User: The target is the bacterial PTS system maltose and glucose-specific transporter subunit IICB.

Target sequence: MPGAPGKSGYNVPAILEALGGADNIVSLDNCITRLRLSVKDMSLVNVQALKDNRAIGVVQLNQHNLQVVIGPQVQSVKDEMAGLMHTVQA

Starting minibinder: SIVVKELEFEGVKVKVKKYKGYYVIEALGVAVELEPTENGTYYAFPNIILKDGTVIPYEADNEIIEAPNKDLKELIRKVKRLAKRIYDKYIKQ

Folding the sequences together gives this model.
Amino acid sequence: MPGAPGKSGYNVPAILEALGGADNIVSLDNCITRLRLSVKDMSLVNVQALKDNRAIGVVQLNQHNLQVVIGPQVQSVKDEMAGLMHTVQA
Amino acid sequence: SIVVKELEFEGVKVKVKKYKGYYVIEALGVAVELEPTENGTYYAFPNIILKDGTVIPYEADNEIIEAPNKDLKELIRKVKRLAKRIYDKYIKQ
Repeated sequence: MPGAPGKSGYNVPAILEALGGADNIVSLDNCITRLRLSVKDMSLVNVQALKDNRAIGVVQLNQHNLQVVIGPQVQSVKDEMAGLMHTVQA
Repeated sequence: SIVVKELEFEGVKVKVKKYKGYYVIEALGVAVELEPTENGTYYAFPNIILKDGTVIPYEADNEIIEAPNKDLKELIRKVKRLAKRIYDKYIKQ
């Protein structure tokens, strides 16, 4: 199946698409269990698609900053996502 | 990098980790991530620290802790209270 889970056990390509793709992401980091993101355009963020891909929750902090609750694998998700963004941007 | 302080607050061992732009305060097997709001308060995201060190989210939602940005003692007090409630309900039993 296209978009199967990667090293983290998550479908990170689908999560990235739900965030509006690499071009929409200004910064990407993580806490203990949450992705910490800044985006260019929040209207491109599909919250239901994030939840459909195992995000436990999504918290919008302001117009450009949001957090996606993942769980203990969040570091692996962030690293895999950063890797995908590097490949697309190159 | 992070700055870590360990202290005892009202008989409870507390660990305060200061990251760039947020705190994590640990007490009673609970790790609370604290993200500042624009209003001088904090979004609080509690997590359970399992015996093997794995940290899992307590709930999908956040709780708002009303403490002035400059008053770390009040923040610690309120976070400890939140952690105690979670400990009593979820961990102690």

None of these binders has been made or assayed, so every structure and binding effect is a prediction.

What does changing binder Val55 to Glu do?

Expert: Predicted affinity is lower. Valine rests against target Ile32, and with glutamate the binder has no reliable placement. A charge probably suits this hydrophobic spot poorly. The starting sequence remains the working design.

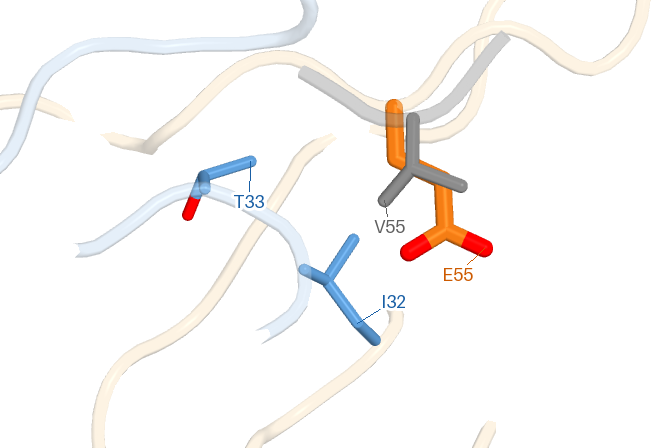
Val55 to Glu, with the old side chain in gray, the new one in orange and target Ile32 and Thr33 in blue. Here and below, any dashes link polar atoms that lie close in one sampled model; the text follows the consensus of the predictions, so the two can differ.

User: What about Ala31 to Leu, Glu35 to His, Ile56 to Val and Ala60 to Ile in the binder?

Expert: This variant also has lower predicted affinity and is dropped. Originally, binder Ala31 grazes target Ile32, binder Ile56 meets target Pro72, and Ala60 meets the target's own Ile56. Histidine probably cannot keep Glu35's salt bridge to target Arg36, but the new arrangement is uncertain and no substitution is isolated.

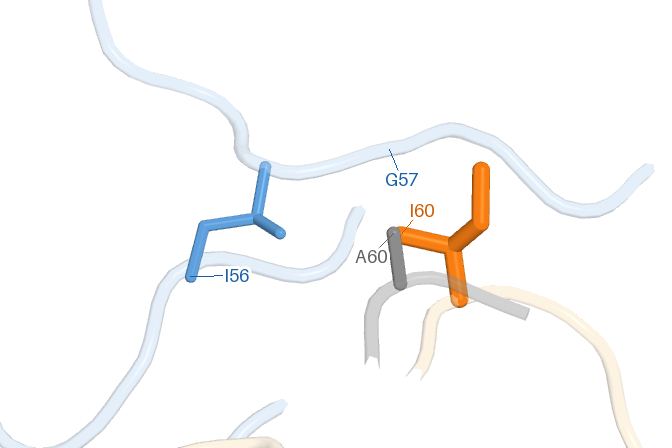
Ala60 to Ile, beside target Ile56 and Gly57.

User: And Tyr22 to Met, Glu33 to Asn, Phe45 to Gln and Asn47 to His?

Expert: Predicted affinity is far lower, so the working design stands. In it, Tyr22 lies against target Cys31 and Arg36, Phe45 covers target Arg34 and Val59, and Asn47 hydrogen-bonds to target Thr33. Glu33 pairs with target Arg34 and accepts hydrogen bonds from the target backbone at Ile32 and Thr33. Removing that charge and two large rings together may explain why no convincing complex forms.

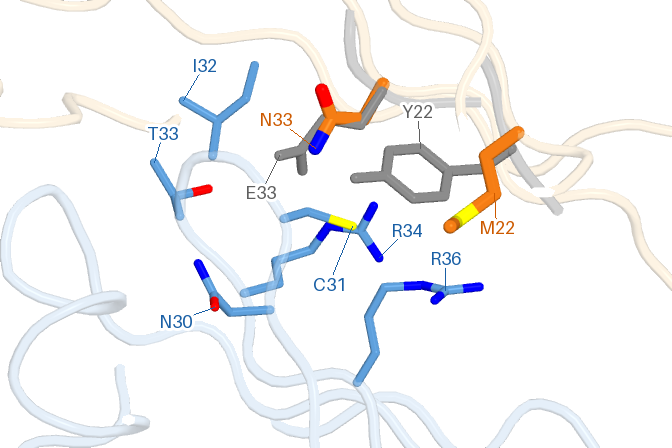
Glu33 to Asn and Tyr22 to Met, overlaid on the earlier pose near target Cys31, Ile32, Thr33, Arg34 and Arg36.

User: How do binder Gly21 to Ala, Glu35 to Leu, Glu38 to Val and Ile56 to Lys fare?

Expert: They lower predicted affinity and are discarded. Beforehand, Gly21 brushes target Arg36, binder Ile56 touches target Pro72, and Glu38 has no lasting contact. Leucine cannot reproduce Glu35's salt bridge to target Arg36 or its hydrogen bond to target Gln67. That is a plausible cost, though the variant gives no dependable structure to check.

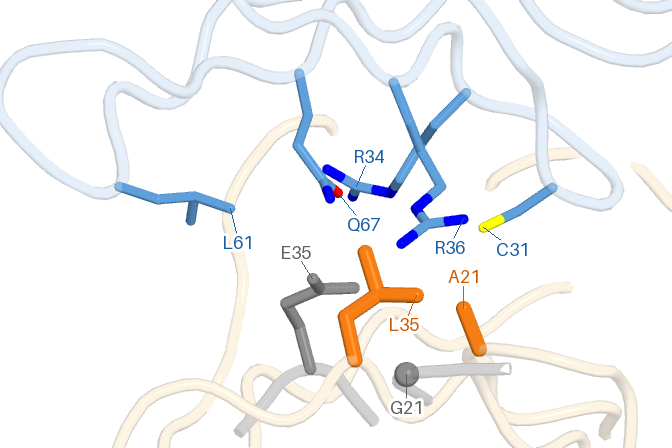
Glu35 to Leu and Gly21 to Ala, near target Arg36, Leu61 and Gln67.

User: What happens with Phe45 to Ala alone?

Expert: Predicted affinity is higher, and Ala45 enters the working design. The ring lay against target Arg34 and Val59, whereas alanine touches only Arg34. Binder Tyr43 takes over at Val59, and target Thr33 gains a hydrogen bond from Glu33 and a contact with Val55, although Glu35 loses its bond to target Gln67. The smaller residue may let its neighbors settle differently.

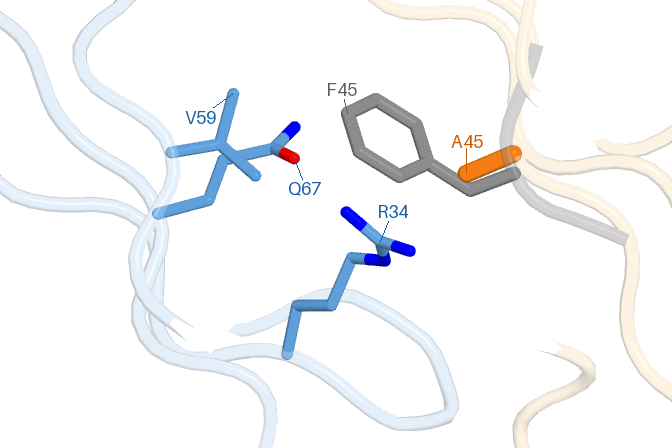
Phe45 to Ala, with target Arg34, Val59 and Gln67.

User: What about Glu35 to Asp?

Expert: The result is far lower predicted affinity, so glutamate stays. It forms a salt bridge with target Arg36 and leans on target Leu61, while the aspartate variant cannot be placed with confidence. The charge is the same but the side chain is one carbon shorter, which suggests that reach matters in this particular design.

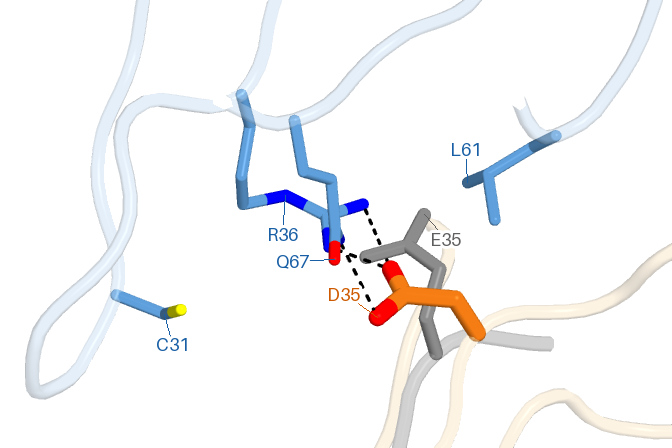
Glu35 to Asp, with target Cys31, Arg36, Leu61 and Gln67.

User: And Thr37 to Leu?

Expert: This gives higher predicted affinity and is kept. Threonine has no steady partner on the target, but leucine, on the same binder strand as Glu33 and Glu35, reaches target Leu61. Pairing two leucines probably buries more hydrophobic surface at the edge of the interface.

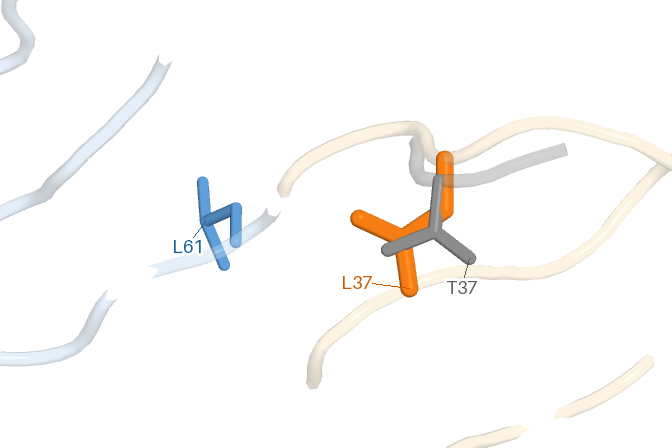
Thr37 to Leu, beside target Leu61.

User: What comes of Val24 to Glu, Glu35 to Asp, Leu37 to Val and Thr54 to Trp?

Expert: Predicted affinity falls far below that of the working design, and none is kept. Val24 touches target Ile32, Glu35 and Leu37 share target Leu61, and Thr54 meets target Pro72. The new contacts are unresolved. Aspartate has already been costly alone, and a charge beside target Ile32 may add to the damage.

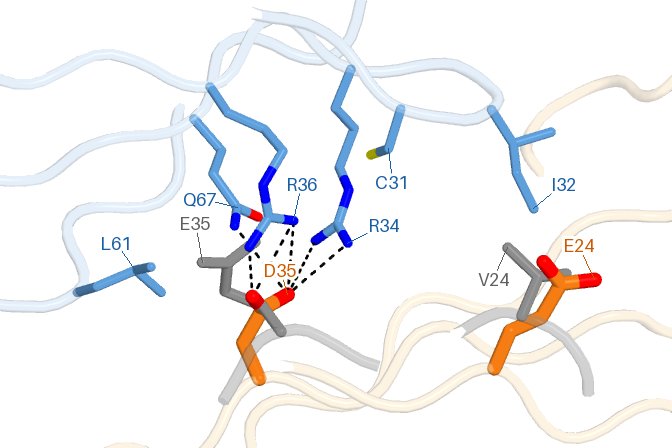
Glu35 to Asp and Val24 to Glu, near target Ile32, Arg34, Arg36 and Leu61.

User: How about Tyr22 to Arg, Glu33 to Lys, Ala45 to Asp and Pro57 to Ile?

Expert: Again predicted affinity is far lower, and the variant is set aside. Positive charges replace Tyr22 beside target Arg36 and Glu33 beside target Arg34, which Ala45 also grazes, so repulsion is plausible. The binder also gives up the proline nestled among target Thr33, Ile56, Val69 and Gly71. No trustworthy pose emerges, and these effects cannot be separated.

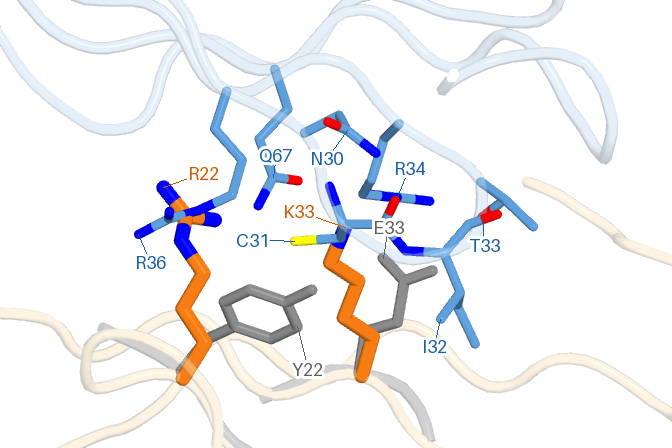
Glu33 to Lys and Tyr22 to Arg, overlaid on the earlier pose near target Asn30, Cys31, Arg34 and Arg36.

User: And Val24 to Tyr, Ala45 to Tyr, Val55 to Ser and Pro57 to Asn?

Expert: Together they leave predicted affinity far lower, so the working design is unchanged. Large rings replace small side chains facing target Ile32 and Arg34, while polar residues replace Val55 and Pro57, which both press on target Thr33. Crowding and lost packing could each contribute, but how this variant would sit is unclear.

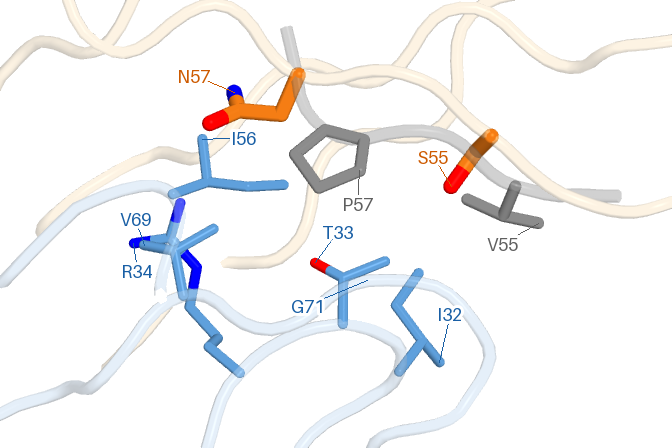
Pro57 to Asn and Val55 to Ser, overlaid on the earlier pose near target Thr33, Ile56, Val69 and Gly71.

User: What about binder Glu35 to Asp, Ala45 to Phe, Val55 to Pro and Glu59 to Met?

Expert: Predicted affinity is higher, and all four join the working design. Asp35 keeps target Arg36 and Leu61, adding a salt bridge to target Arg34 and a hydrogen bond to target Gln67. Phe45 covers target Arg34 and Val69, and Pro55 extends valine's contact with target Thr33 to Ile32 and Pro72. Met59 lies on target Gly57 and Val58, whereas Glu59 paired with target Arg34 and touched Val69.

Some contacts go, including hydrogen bonds from Gly21 to target Arg36 and from Glu33 to target Thr33. Aspartate may work here because removing Glu59 frees Arg34 for a new partner, but no single substitution can take the credit.

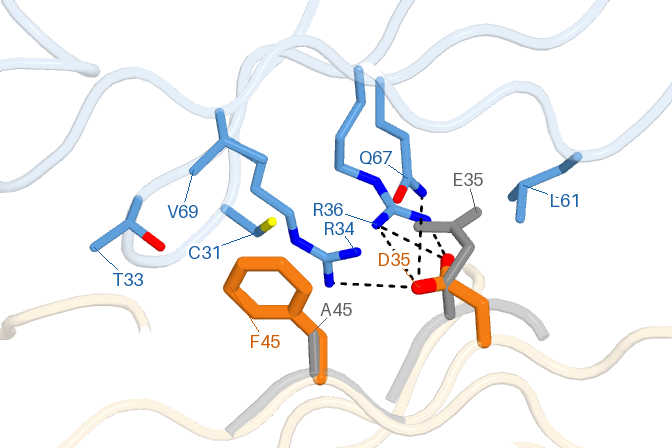
Glu35 to Asp and Ala45 to Phe, with target Arg34, Arg36, Leu61, Gln67 and Val69.

User: What does Ile64 to Val do?

Expert: Predicted affinity is about the same, so isoleucine stays. Neither side chain steadily touches the target. Binder Met59 picks up target Val69, without evident benefit.

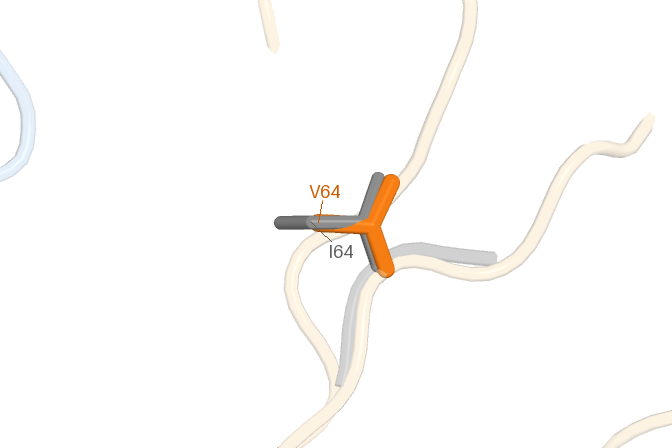
Ile64 to Val, with no target residue near enough to draw.

User: And Leu72 to Glu?

Expert: It leaves predicted affinity essentially unchanged and is not adopted. This position on the binder's helix has no stable target contact with either residue. Elsewhere, Met59 trades target Gly57 for Val69.

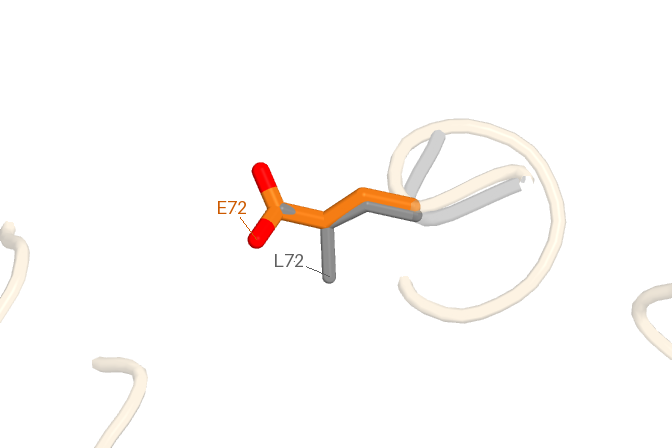
Leu72 to Glu, with no target residue within drawing range.

User: How do binder Tyr22 to Trp, Tyr43 to Ile, Phe45 to Ser and Met59 to Ile fare?

Expert: With far lower predicted affinity, this variant is rejected. Trp22 keeps target Cys31 and Arg36, but Ile43 only skims target Leu61, where tyrosine covered both Val59 and Leu61. Ser45 hydrogen-bonds to target Arg34 in place of the ring's packing, and Ile59 leaves target Gly57 and Val58 for a glancing touch on target Ile56. Arg34 also loses its salt bridge with Asp35 and its packing against Glu33. Thinner coverage of the target's strands is a likely cause.

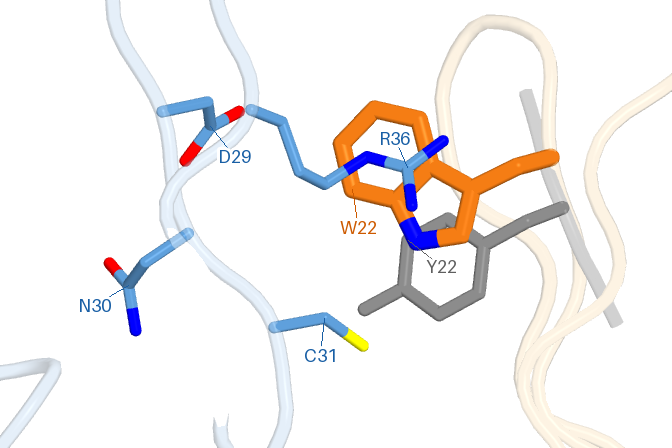
Tyr22 to Trp, with target Asp29, Asn30, Cys31 and Arg36.

User: What about Glu33 to Trp?

Expert: Predicted affinity is far lower, and glutamate is retained. It fits against target Cys31, Ile32 and Arg34, hydrogen-bonding to the Ile32 backbone and pairing with the arginine's charge. A bulky, neutral tryptophan can replace neither polar interaction, which probably explains why the binder finds no definite position.

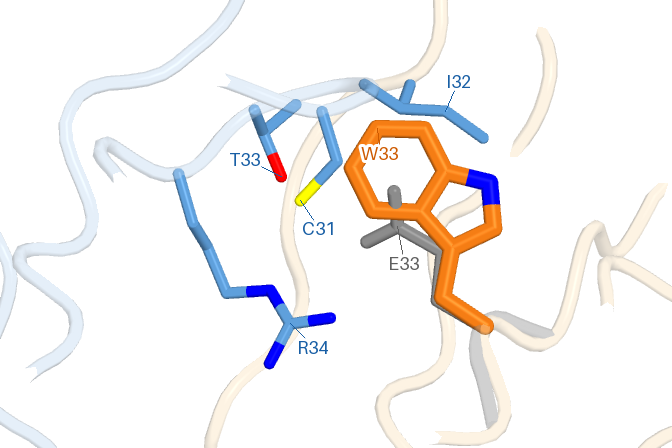
Glu33 to Trp, overlaid on the earlier pose near target Cys31, Ile32, Thr33 and Arg34.

User: And binder Tyr58 to Val, Asp61 to Glu, Asn62 to Gly and Ile64 to Val?

Expert: Predicted affinity comes out higher, and all four are carried forward. None of these positions, three in a loop and one in a strand, holds a target contact before or after. Neighboring Met59 gains target Val69, but it also does so with Ile64 to Val alone, which is neutral. The contacts therefore do not explain the gain.

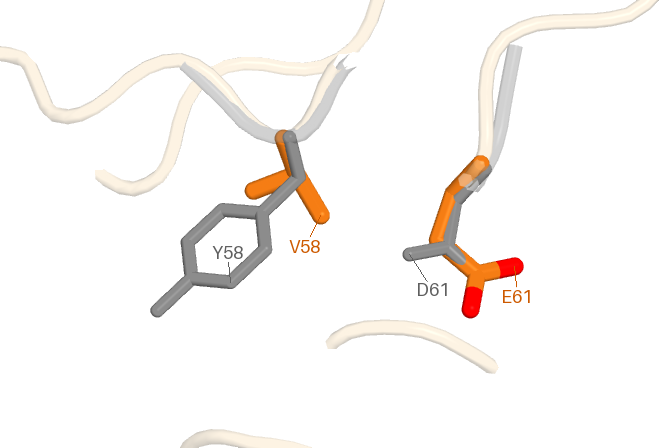
Tyr58 to Val and Asp61 to Glu, with no target residue close enough to show.

User: Which design is best overall?

Expert: That latest working design, whose modelled interface is confident and whose predicted affinity is far higher than at the start. It carries Asp35, Leu37, Pro55, Val58, Met59, Glu61, Gly62 and Val64, with the original Phe45 restored.

Final sequence: SIVVKELEFEGVKVKVKKYKGYYVIEALGVAVELDPLENGTYYAFPNIILKDGTPIPVMAEGEVIEAPNKDLKELIRKVKRLAKRIYDKYIKQ

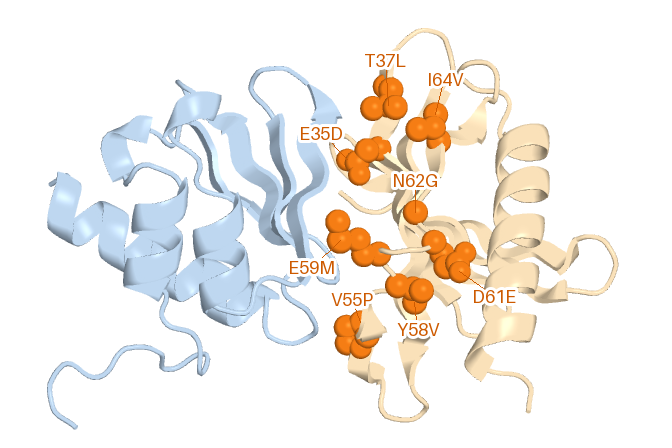
The final complex, with the target in pale blue, the binder in pale orange and side chains that differ from the start as orange spheres.

User: What does this target want from a binder?

Expert: The predictions favor acidic side chains facing target Arg34 and Arg36. Binder Glu33 joins a salt bridge with a hydrogen bond to the target's loop backbone, and position 35 supplies the second acid. Its preferred length depends on context: aspartate is favored only in the company of Phe45, Pro55 and Met59.

Around these charges, the predictions favor hydrophobic packing. Binder Tyr22 and Val24 cover target Cys31 and Ile32, while Tyr43 covers target Val59 and Leu61. Leu37 helps when introduced, though its contact is not among the final ones. Compact Thr54, Pro55 and Pro57 fit the target loops around Thr33 and Pro72, Asn47 hydrogen-bonds to target Thr33, and Met59 spans target Ile56 to Val58 and Val69. Position 45 takes alanine or phenylalanine, depending on its neighbors.

The clearest things to avoid are glutamate at binder position 55, tryptophan at 33 and shortening Glu35 alone. Positive charges facing the arginines, a neutral residue at 35, replacing Pro57 and removing the rings at 43 and 45 together also look unfavorable, though that evidence comes only from combined substitutions.